Target, a MADF domain-containing protein from aphids (Aphidinae): MSTEKVWNQDEILKLIDLVQQSENIWNPAHNLYKNRIRRTDSINEIAKILGVSQQEVDKKWKTVQSQFRREQHKVKTKKSGAGTEDSYTSAWYLYRPLSFLSDRNKPKNTRDTYEAQVITTLFK

Starting binder, an antibody Fv: VH: QVQLQESGPGLVKPSQTLSLTCSFSGFSLTYNFLNAGWIRQPSGKGLEWLAYIKSEDKKDYNPSLKSRLTISKDTSKNQVSLKITSVTAADTAVYFCARLFVGFFDYWGQGTLVTVSS VL: DIQMTQSTSSLSASVGDRVTITCRASQRVDFFLAWYQQKPGKAVKLLIYYAGMLLSGVPSRFSGSGSGTDYTLTISSLQQEDFATYFCQQNYALPATFGQGTKLEIK

The predicted pose of the binder on its target:
């Protein structure tokens, strides 16, 4: 009988939320991104909050990231003419929650500051 | 079971500073993961987001009030606080704290009424 | 700011009815939308997040749908405890903004 943890949808979303908040895990521009001790500490805190092992957190996060990269590739590959209106929208329920990994309206290389968004939205 | 409770002064005089505290219970919050926000609702009006506080002490404020707002947290007490300076009658409202979950508010306090009156 | 409009401020219905509440955003919010339930004297409850994902513990009679700018909350068979005010909220852009609410009343 397998003893591997079975993740429900709500638990996976909690994992993603906690990883998003631990910027050193995923953002190459973070000053502690290359710090393995800090990464281990962050993974331990996430594991403690979720009630799972470090190994389960690492494994699930790796799986989720791999799947997100595949969905991103589909989106990029199909944008030029497949399906509807210049866009392919992923049907995968985690695509939007994981958008912080690519270009949620807050990446450093895009207009993502609060003040910039305020200027844009004040038009309304 | 996660529970949040607002604590506030009830009455505040105009021009004073309004101080609110939100206490979390039923959830062990580490200093890295105490994520919360404040929302208010004036009588007969809609909800207005005020502020977020997130991991690594990252903060976002509603620009319409940004110069008057200060959000802070004390993880040793499982508390998040909000201050609003230079209050007027327009600041009379029910004030809610709430926990952030994937950018939305999954647990709310019951709210505390604050009245700004001479 | 992204304005969230709930065109119906009050809606009357009976137990057992199917009820649909709508929310329109002034620009695309791309599923970054939640639905909340508010009763007087009670904590606000999150029902639906990311437009269609049911929060654990929320009854399955609640569902959400929509895309782009137009979103709906549906209660498939209204129960006595469902009479409340319902708000949508976007978190696509700061500031986070809420619809003005739809009060669901017993007929």
């Amino acid at each position: 009988m397998s003893t591997e943890k079975v993740w429900n949808q709500d638990e996976i979303l909690k994992l993603i939320d906690l990883v998003q908040q631990s910027e050193n895990i995923w953002n190459p521009a973070h000053n502690l991104y290359k710090n393995r001790i800090r990464r281990t500490d962050s993974i331990n805190e996430i594991a403690k909050i979720l009630g799972v092992s470090q190994q389960e957190v690492d494994k699930k996060w790796k799986t989720v990231q791999s799947q997100f990269r595949r969905e991103q590739h589909k989106v990029k590959t199909k944008k030029s003419g497949a399906g509807t209106e210049d866009s392919y929208t992923s049907a995968w329920y985690l695509y939007r929650p994981l958008s912080f990994l690519s270009d949620r309206n807050k990446p450093k290389n895009t207009r993502d500051t609060y003040e910039a968004q305020v200027i844009t939205t004040l038009f309304k | 079971q996660v529970q949040l409770q607002e604590s506030g002064p009830g009455l505040v005089k105009p021009s004073q500073t309004l101080s609110l505290t939100c206490s979390f219970s039923g959830f062990s919050l580490t200093y890295n993961f105490l994520n919360a926000g404040w929302i208010r609702q004036p009588s007969g009006k809609g909800l207005e987001w005020l502020a977020y506080i997130k991991s690594e002490d990252k903060k976002d404020y509603n620009p319409s009030l940004k110069s008057r707002l200060t959000i802070s947290k004390d993880t040793s007490k499982n508390q998040v606080s909000l201050k609003i300076t230079s209050v007027t009658a327009a600041d009379t409202a029910v004030y809610f704290c709430a926990r952030l979950f994937v950018g939305f508010f999954d647990y709310w306090g019951q709210g505390t009424l604050v009245t700004v009156s001479s | 700011d992204i304005q969230m409009t709930q065109s119906t401020s009050s809606l009357s219905a009976s137990v057992g009815d199917r009820v649909t509440i709508t929310c329109r955003a002034s620009q695309r919010v791309d599923f970054f939308l939640a639905w909340y339930q508010q009763k007087p004297g009670k904590a606000v409850k999150l029902l639906i997040y990311y437009a269609g994902m049911l929060l654990s513990g929320v009854p399955s009679r609640f569902s959400g749908s929509g895309s782009g700018t137009d979103y709906t909350l549906t209660i498939s068979s209204l129960q006595q405890e469902d009479f409340a005010t319902y708000f949508c909220q976007q978190n696509y852009a700061l500031p986070a903004t809420f619809g003005q609410g739809t009060k669901l009343e017993i007929k």

The site is largely helical. Binder residues carry a VH or VL prefix, unprefixed residues are the target's, and numbering is sequential along each chain. At the start, VH Phe33 rests against Leu18, Gln21, Glu45, Ile46 and Ile49, while CDR-H2 makes polar contacts with Gln21, Glu23 and His30. CDR-H3 meets Leu13, Lys14 and Asp17, and VL side chains cover Gln9, Leu13, Tyr93, Arg96 and Pro97.

All structures and binding outcomes here are computed predictions, and none comes from an assay. Each mutant is made from, and compared with, the template, meaning the best design so far.

As a variant of the starting template, VH Glu56→Gly is predicted to bind about equally well. The CDR-H2 glutamate hydrogen-bonds to His30 but sits near the like charge of Glu23. Glycine removes both effects and bonds to Glu23 through its backbone. As the pose shifts, hydrogen bonds form to Gln20 and Arg96, while VH Phe33 leaves Glu45 and Ile49 and VH Asn35 loses its bond to Gln21. Gains and losses appear to cancel, and the template stays.

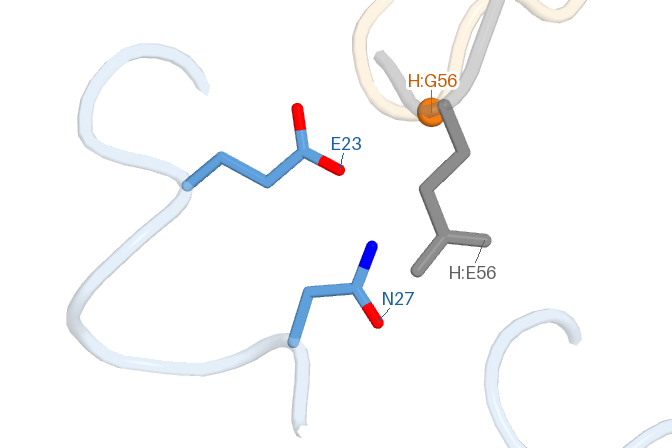
VH Glu56→Gly near Glu23 and Asn27, with the old binder laid onto the new pose, the old side chain gray, the new residue orange and target residues blue. Here and below, any dashes link polar atoms that lie close in one sampled model; the text counts only contacts that most of the models share.

For VH Asn35→Leu + VH Tyr61→Val + VL Asp30→Tyr, the predicted outcome is a large loss of affinity. In the template, VH Asn35 hydrogen-bonds to Gln21, VH Tyr61 has no lasting target contact and VL Asp30 only grazes Arg96. The mutant cannot be placed reliably and is dropped. A leucine side chain cannot form the Gln21 bond, which may contribute, but no mutation is tested alone.

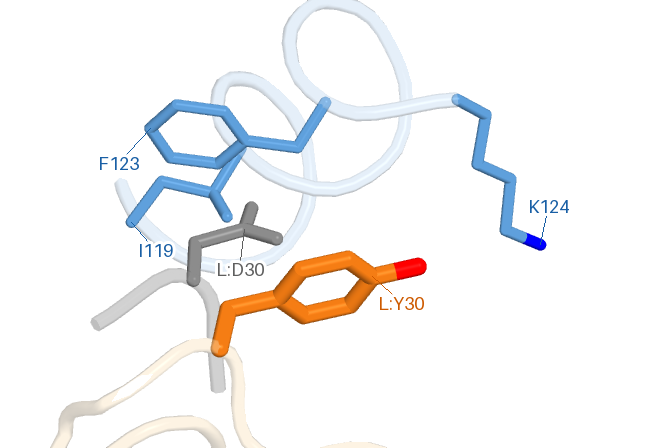
VL Asp30→Tyr, shown with Ile119, Phe123 and Lys124.

Were the binder to take on VH Ser55→Pro, the expected result would be a loss of binding. This CDR-H2 serine lies against Gln21 and hydrogen-bonds to its backbone. Proline has neither a hydroxyl nor a backbone NH to donate, and it may also distort the loop, although the mutant gives no dependable pose to check. Serine stays.

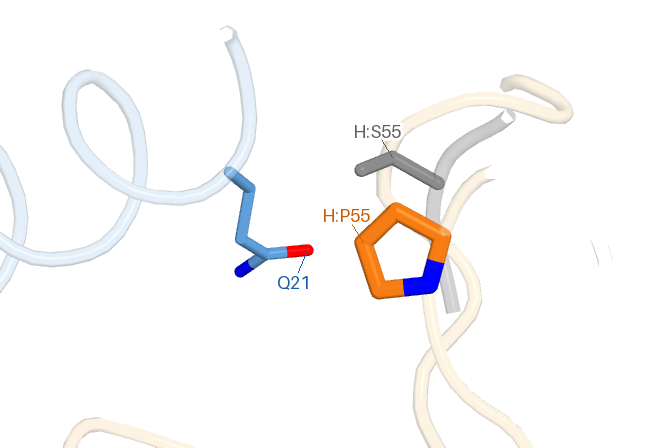
VH Ser55→Pro beside Gln21.

Looking at VL Asp30→Glu, the computed binding verdict is neutral. The CDR-L1 aspartate only brushes Arg96, and after a shift in pose the longer glutamate has no consistent partner. Keeping the same charge at so marginal a contact plausibly changes little, and the mutation is not kept.

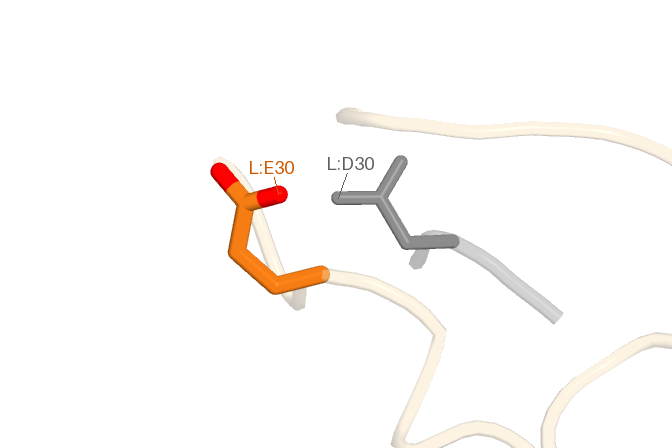
VL Asp30→Glu, with no target residue close enough to draw.

As a variant of the template, VH Lys58→Ala + VH Gly103→Asp + VL Ser56→Asn is predicted to be a stronger binder. In CDR-H3, VH Asp103 hydrogen-bonds to Gln20, where glycine had no regular contact. In CDR-L2, VL Asn56 rests against Asp10, which the shorter serine scarcely reached. VH Ala58 gives up the lysine's salt bridge with Glu23, and the shifted pose lacks the bond from VH Asn35 to Gln21. The new contacts may outweigh these losses, but the gain belongs to the set, and all three mutations enter the template.

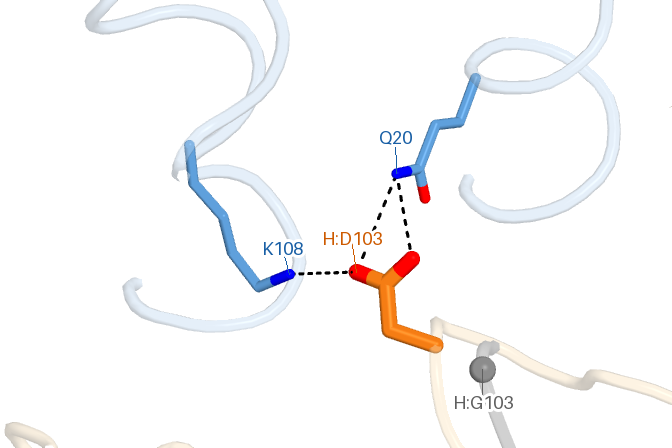
VH Gly103→Asp, shown with Gln20 and Lys108.

For VH Asp103→Tyr, the prediction is a steep loss of affinity. The carboxylate that bonds to Gln20 is removed, and no reliable pose emerges. Since earlier designs dock with glycine here, the bulk of the ring is a likelier cause than the missing bond alone. The template keeps aspartate.

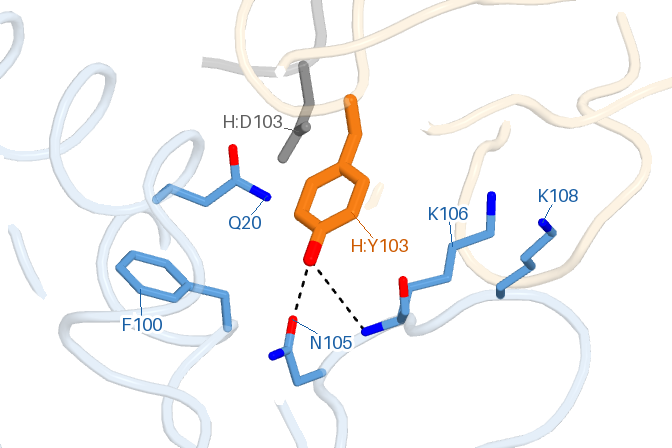
VH Asp103→Tyr among Gln20, Phe100, Asn105, Lys106 and Lys108.

Were the present template to take on VH Glu56→Gly, the modelled result would be a large loss of binding. The hydrogen bond to His30 goes, and this time glycine only skims Glu23. The pose moves, taking VH Phe33 off Glu45 and Ile46 and ending the packing of VH Val102 against Asp17. The same mutation is neutral in the starting design, perhaps because new hydrogen bonds compensate there. Glutamate stays.

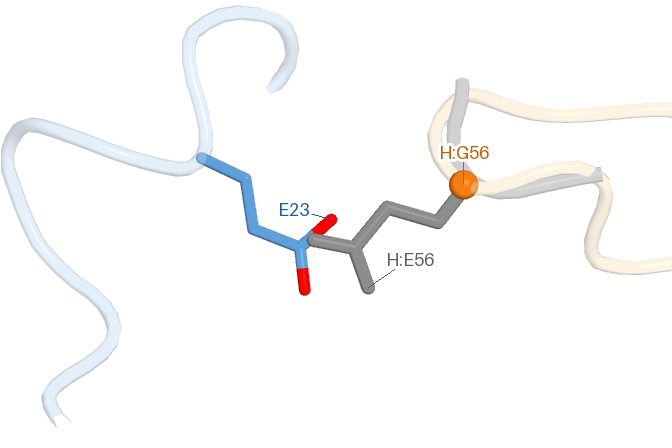
VH Glu56→Gly near Glu23, with the old binder laid onto the new pose.

Looking at VH Leu34→Gly, the predicted binding verdict is favorable. This CDR-H1 residue hydrogen-bonds to Gln21 through its backbone both before and after, so the contacts do not explain the gain. The pose does shift, and glycine may let the loop settle more comfortably around neighboring VH Phe33. The mutation joins the template.

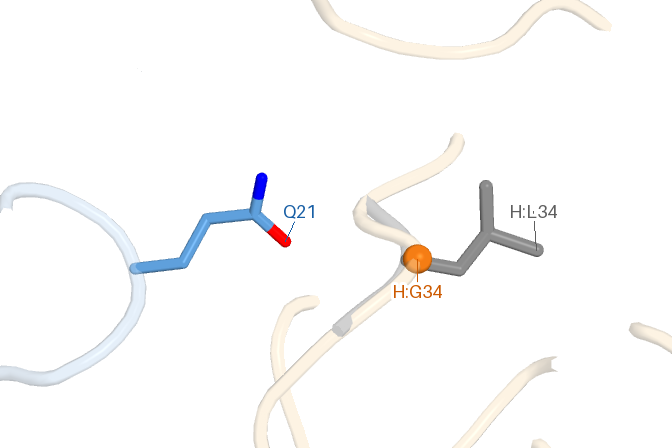
VH Leu34→Gly beside Gln21.

As a variant of that template, VL Phe31→Tyr is expected to be about as effective a binder. The CDR-L1 phenylalanine lies against Thr89 and Arg96, and tyrosine keeps only Arg96 in an adjusted pose. Either ring offers a flat face to the long arginine side chain, and the hydroxyl seems to add nothing. Phenylalanine is retained.

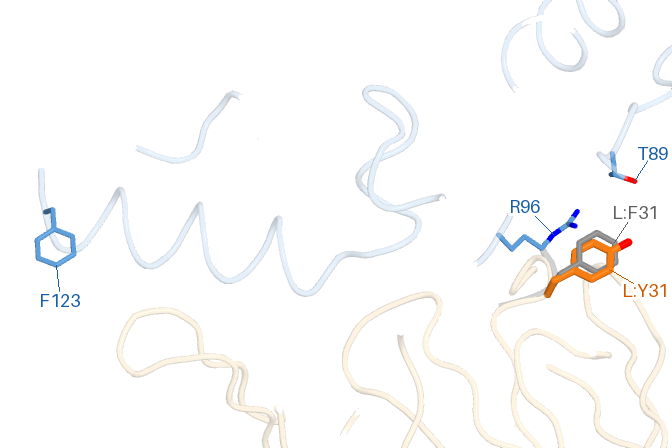
VL Phe31→Tyr, shown with Thr89, Arg96 and Phe123.

For VH Val102→Phe, the predicted outcome is a gain of affinity. Valine in CDR-H3 touches only Asp17, through packing and a backbone hydrogen bond. Phenylalanine keeps both and also reaches Leu13, Ile16 and Pro97, probably covering a hydrophobic patch that valine is too short to fill. In the shifted pose, VH Thr30 meets Glu45 and VL Tyr50 forms a backbone bond to Arg96, while VH Phe101 leaves Lys14. This mutant becomes the template.

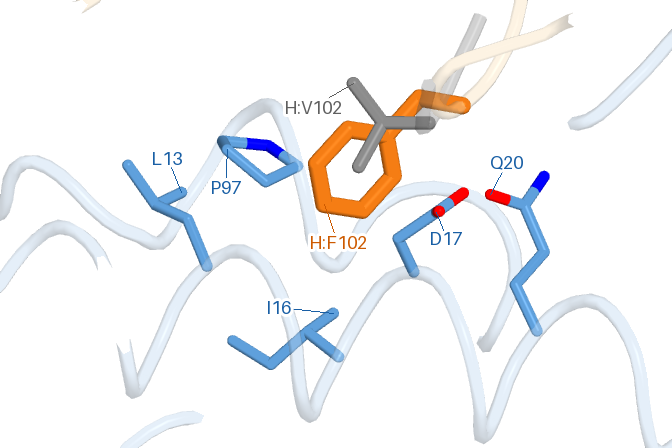
VH Val102→Phe among Leu13, Ile16, Asp17, Gln20 and Pro97.

Were the binder to take on VH Asp103→Gly, predicted binding would be essentially unchanged. Returning to glycine removes the hydrogen bond to Gln20, while the pose moves and VH Lys54 bonds to the backbone of Gln21. One bond may substitute for the other. The aspartate looks dispensable in this background, though it remains in the template.

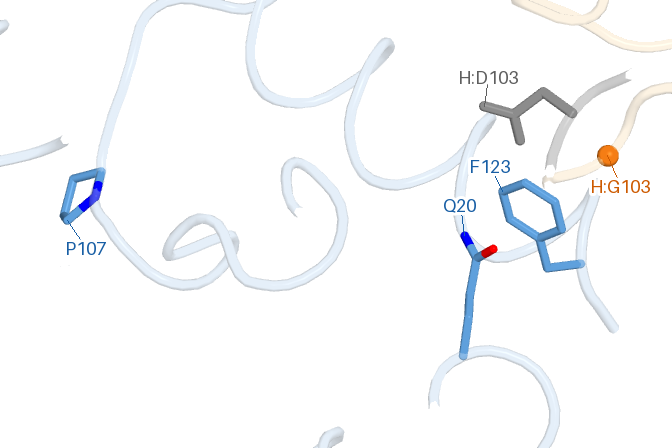
VH Asp103→Gly, shown with Gln20, Pro107 and Phe123.

Looking at VH Ala58→Leu, the modelled verdict on binding is neutral. Alanine has no persistent target contact, whereas leucine reaches Arg111 as the pose adjusts. That contact lies outside the main helical site and may be too exposed to matter. Alanine stays.

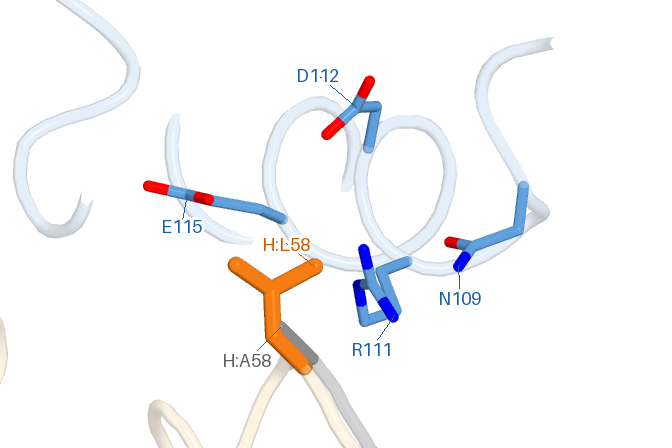
VH Ala58→Leu near Asn109, Arg111, Asp112 and Glu115.

As a variant of the template, VL Asn91→Ser is computed to bind about as well. Neither side chain at this CDR-L3 position holds a contact with the target, which fits a tolerated exchange of small polar residues. A shift in pose brings VL Leu94 against Lys108 without evident benefit, and the mutation is not carried forward.

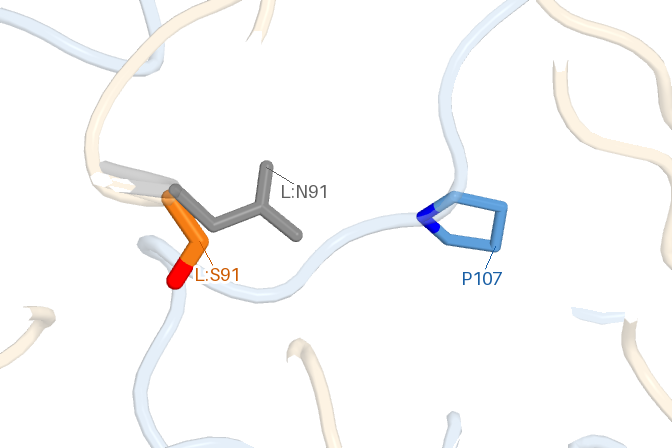
VL Asn91→Ser, shown with Pro107.

For VH Phe33→Met, the prediction is little change in affinity. The ring covers Leu18, Gln21, Ser22, Glu45, Ile46 and Ile49, and methionine keeps all but Ser22 despite a shift in pose. The patch seems to accept a large hydrophobic side chain whether or not it is aromatic. The template keeps phenylalanine.

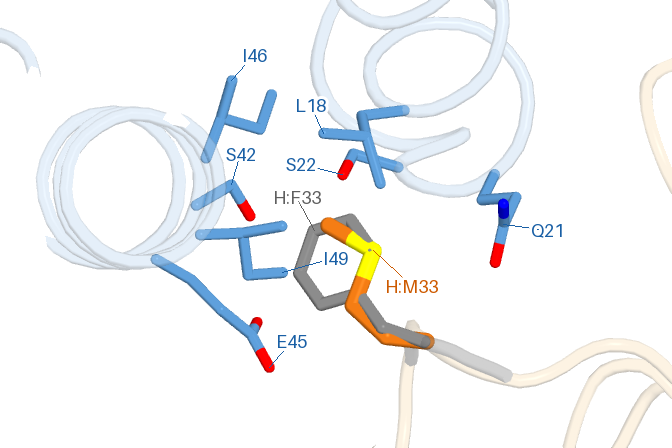
VH Phe33→Met among Leu18, Gln21, Ser22, Ser42, Glu45, Ile46 and Ile49.

Were the binder to take on VH Thr30→Lys, no real change in binding would be expected. The CDR-H1 threonine touches and hydrogen-bonds to Glu45. Lysine, despite its complementary charge, makes no stable contact. The altered pose adds hydrogen bonds from VH Ser55 to the Gln21 backbone and from VH Glu56 to His30, which may offset the loss. Threonine stays.

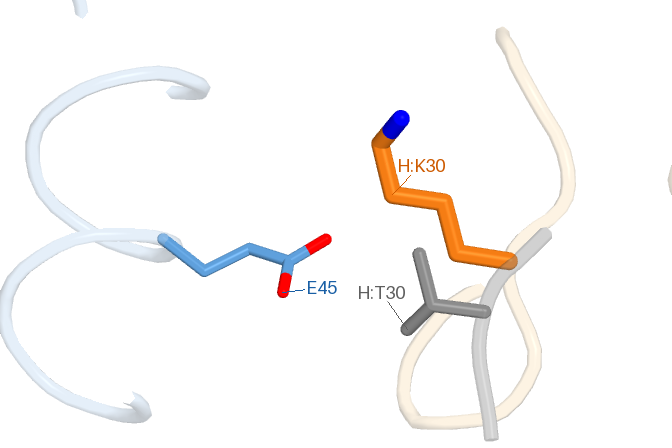
VH Thr30→Lys near Glu45.

Looking at VL Asn56→Glu, the predicted binding verdict is neutral. Both residues rest against Asp10. In a shifted pose, glutamate adds a salt bridge with Lys14 but also brings its negative charge close to Asp10, so attraction and repulsion probably balance. Asparagine is retained.

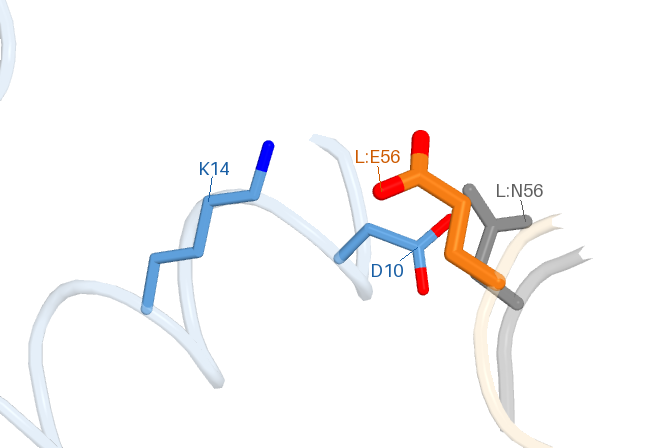
VL Asn56→Glu, shown with Asp10 and Lys14.

The best design overall carries VH Leu34→Gly + VH Lys58→Ala + VH Val102→Phe + VH Gly103→Asp + VL Ser56→Asn. It is predicted to bind far better than the start, and its interface is modelled with confidence.

Final sequence: VH: QVQLQESGPGLVKPSQTLSLTCSFSGFSLTYNFGNAGWIRQPSGKGLEWLAYIKSEDAKDYNPSLKSRLTISKDTSKNQVSLKITSVTAADTAVYFCARLFFDFFDYWGQGTLVTVSS VL: DIQMTQSTSSLSASVGDRVTITCRASQRVDFFLAWYQQKPGKAVKLLIYYAGMLLNGVPSRFSGSGSGTDYTLTISSLQQEDFATYFCQQNYALPATFGQGTKLEIK

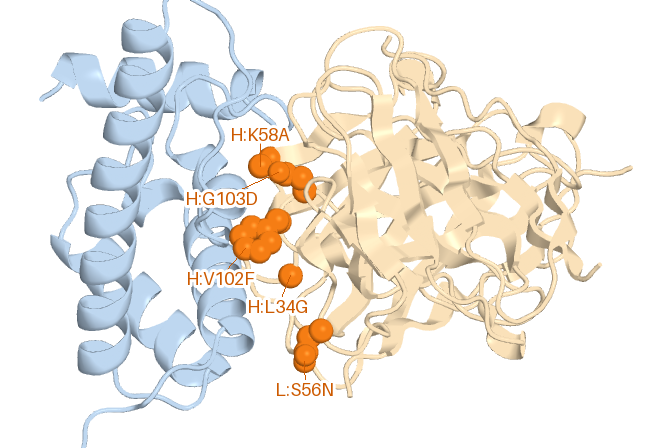
The whole final complex, with the target pale blue, the binder pale orange and the side chains that differ from the start as orange spheres.

The predictions favor a binder that covers two hydrophobic patches on this target. The one formed by Leu18, Ile46 and Ile49 takes a large nonpolar side chain at VH 33, either phenylalanine or methionine. The one formed by Leu13, Ile16 and Pro97 is better served by phenylalanine than valine at VH 102, whose backbone also bonds to Asp17. Alongside, VL Tyr50 and an aromatic ring at VL 31 lie against Arg96, and VL Met53 covers Leu13, Tyr93 and Pro97.

Near Gln21, the favored residues are small or polar: glycine at VH 34 and serine at VH 55, with asparagine retained at VH 35. VH Ala58, VH Asp103 and VL Asn56 help as a set, though these positions individually tolerate leucine, glycine and glutamate, respectively. The predictions argue against tyrosine at VH 103, proline at VH 55 and the combination of VH Leu35, VH Val61 and VL Tyr30. Glycine at VH 56 is also best avoided, since it is harmless in one modelled background and very costly in another.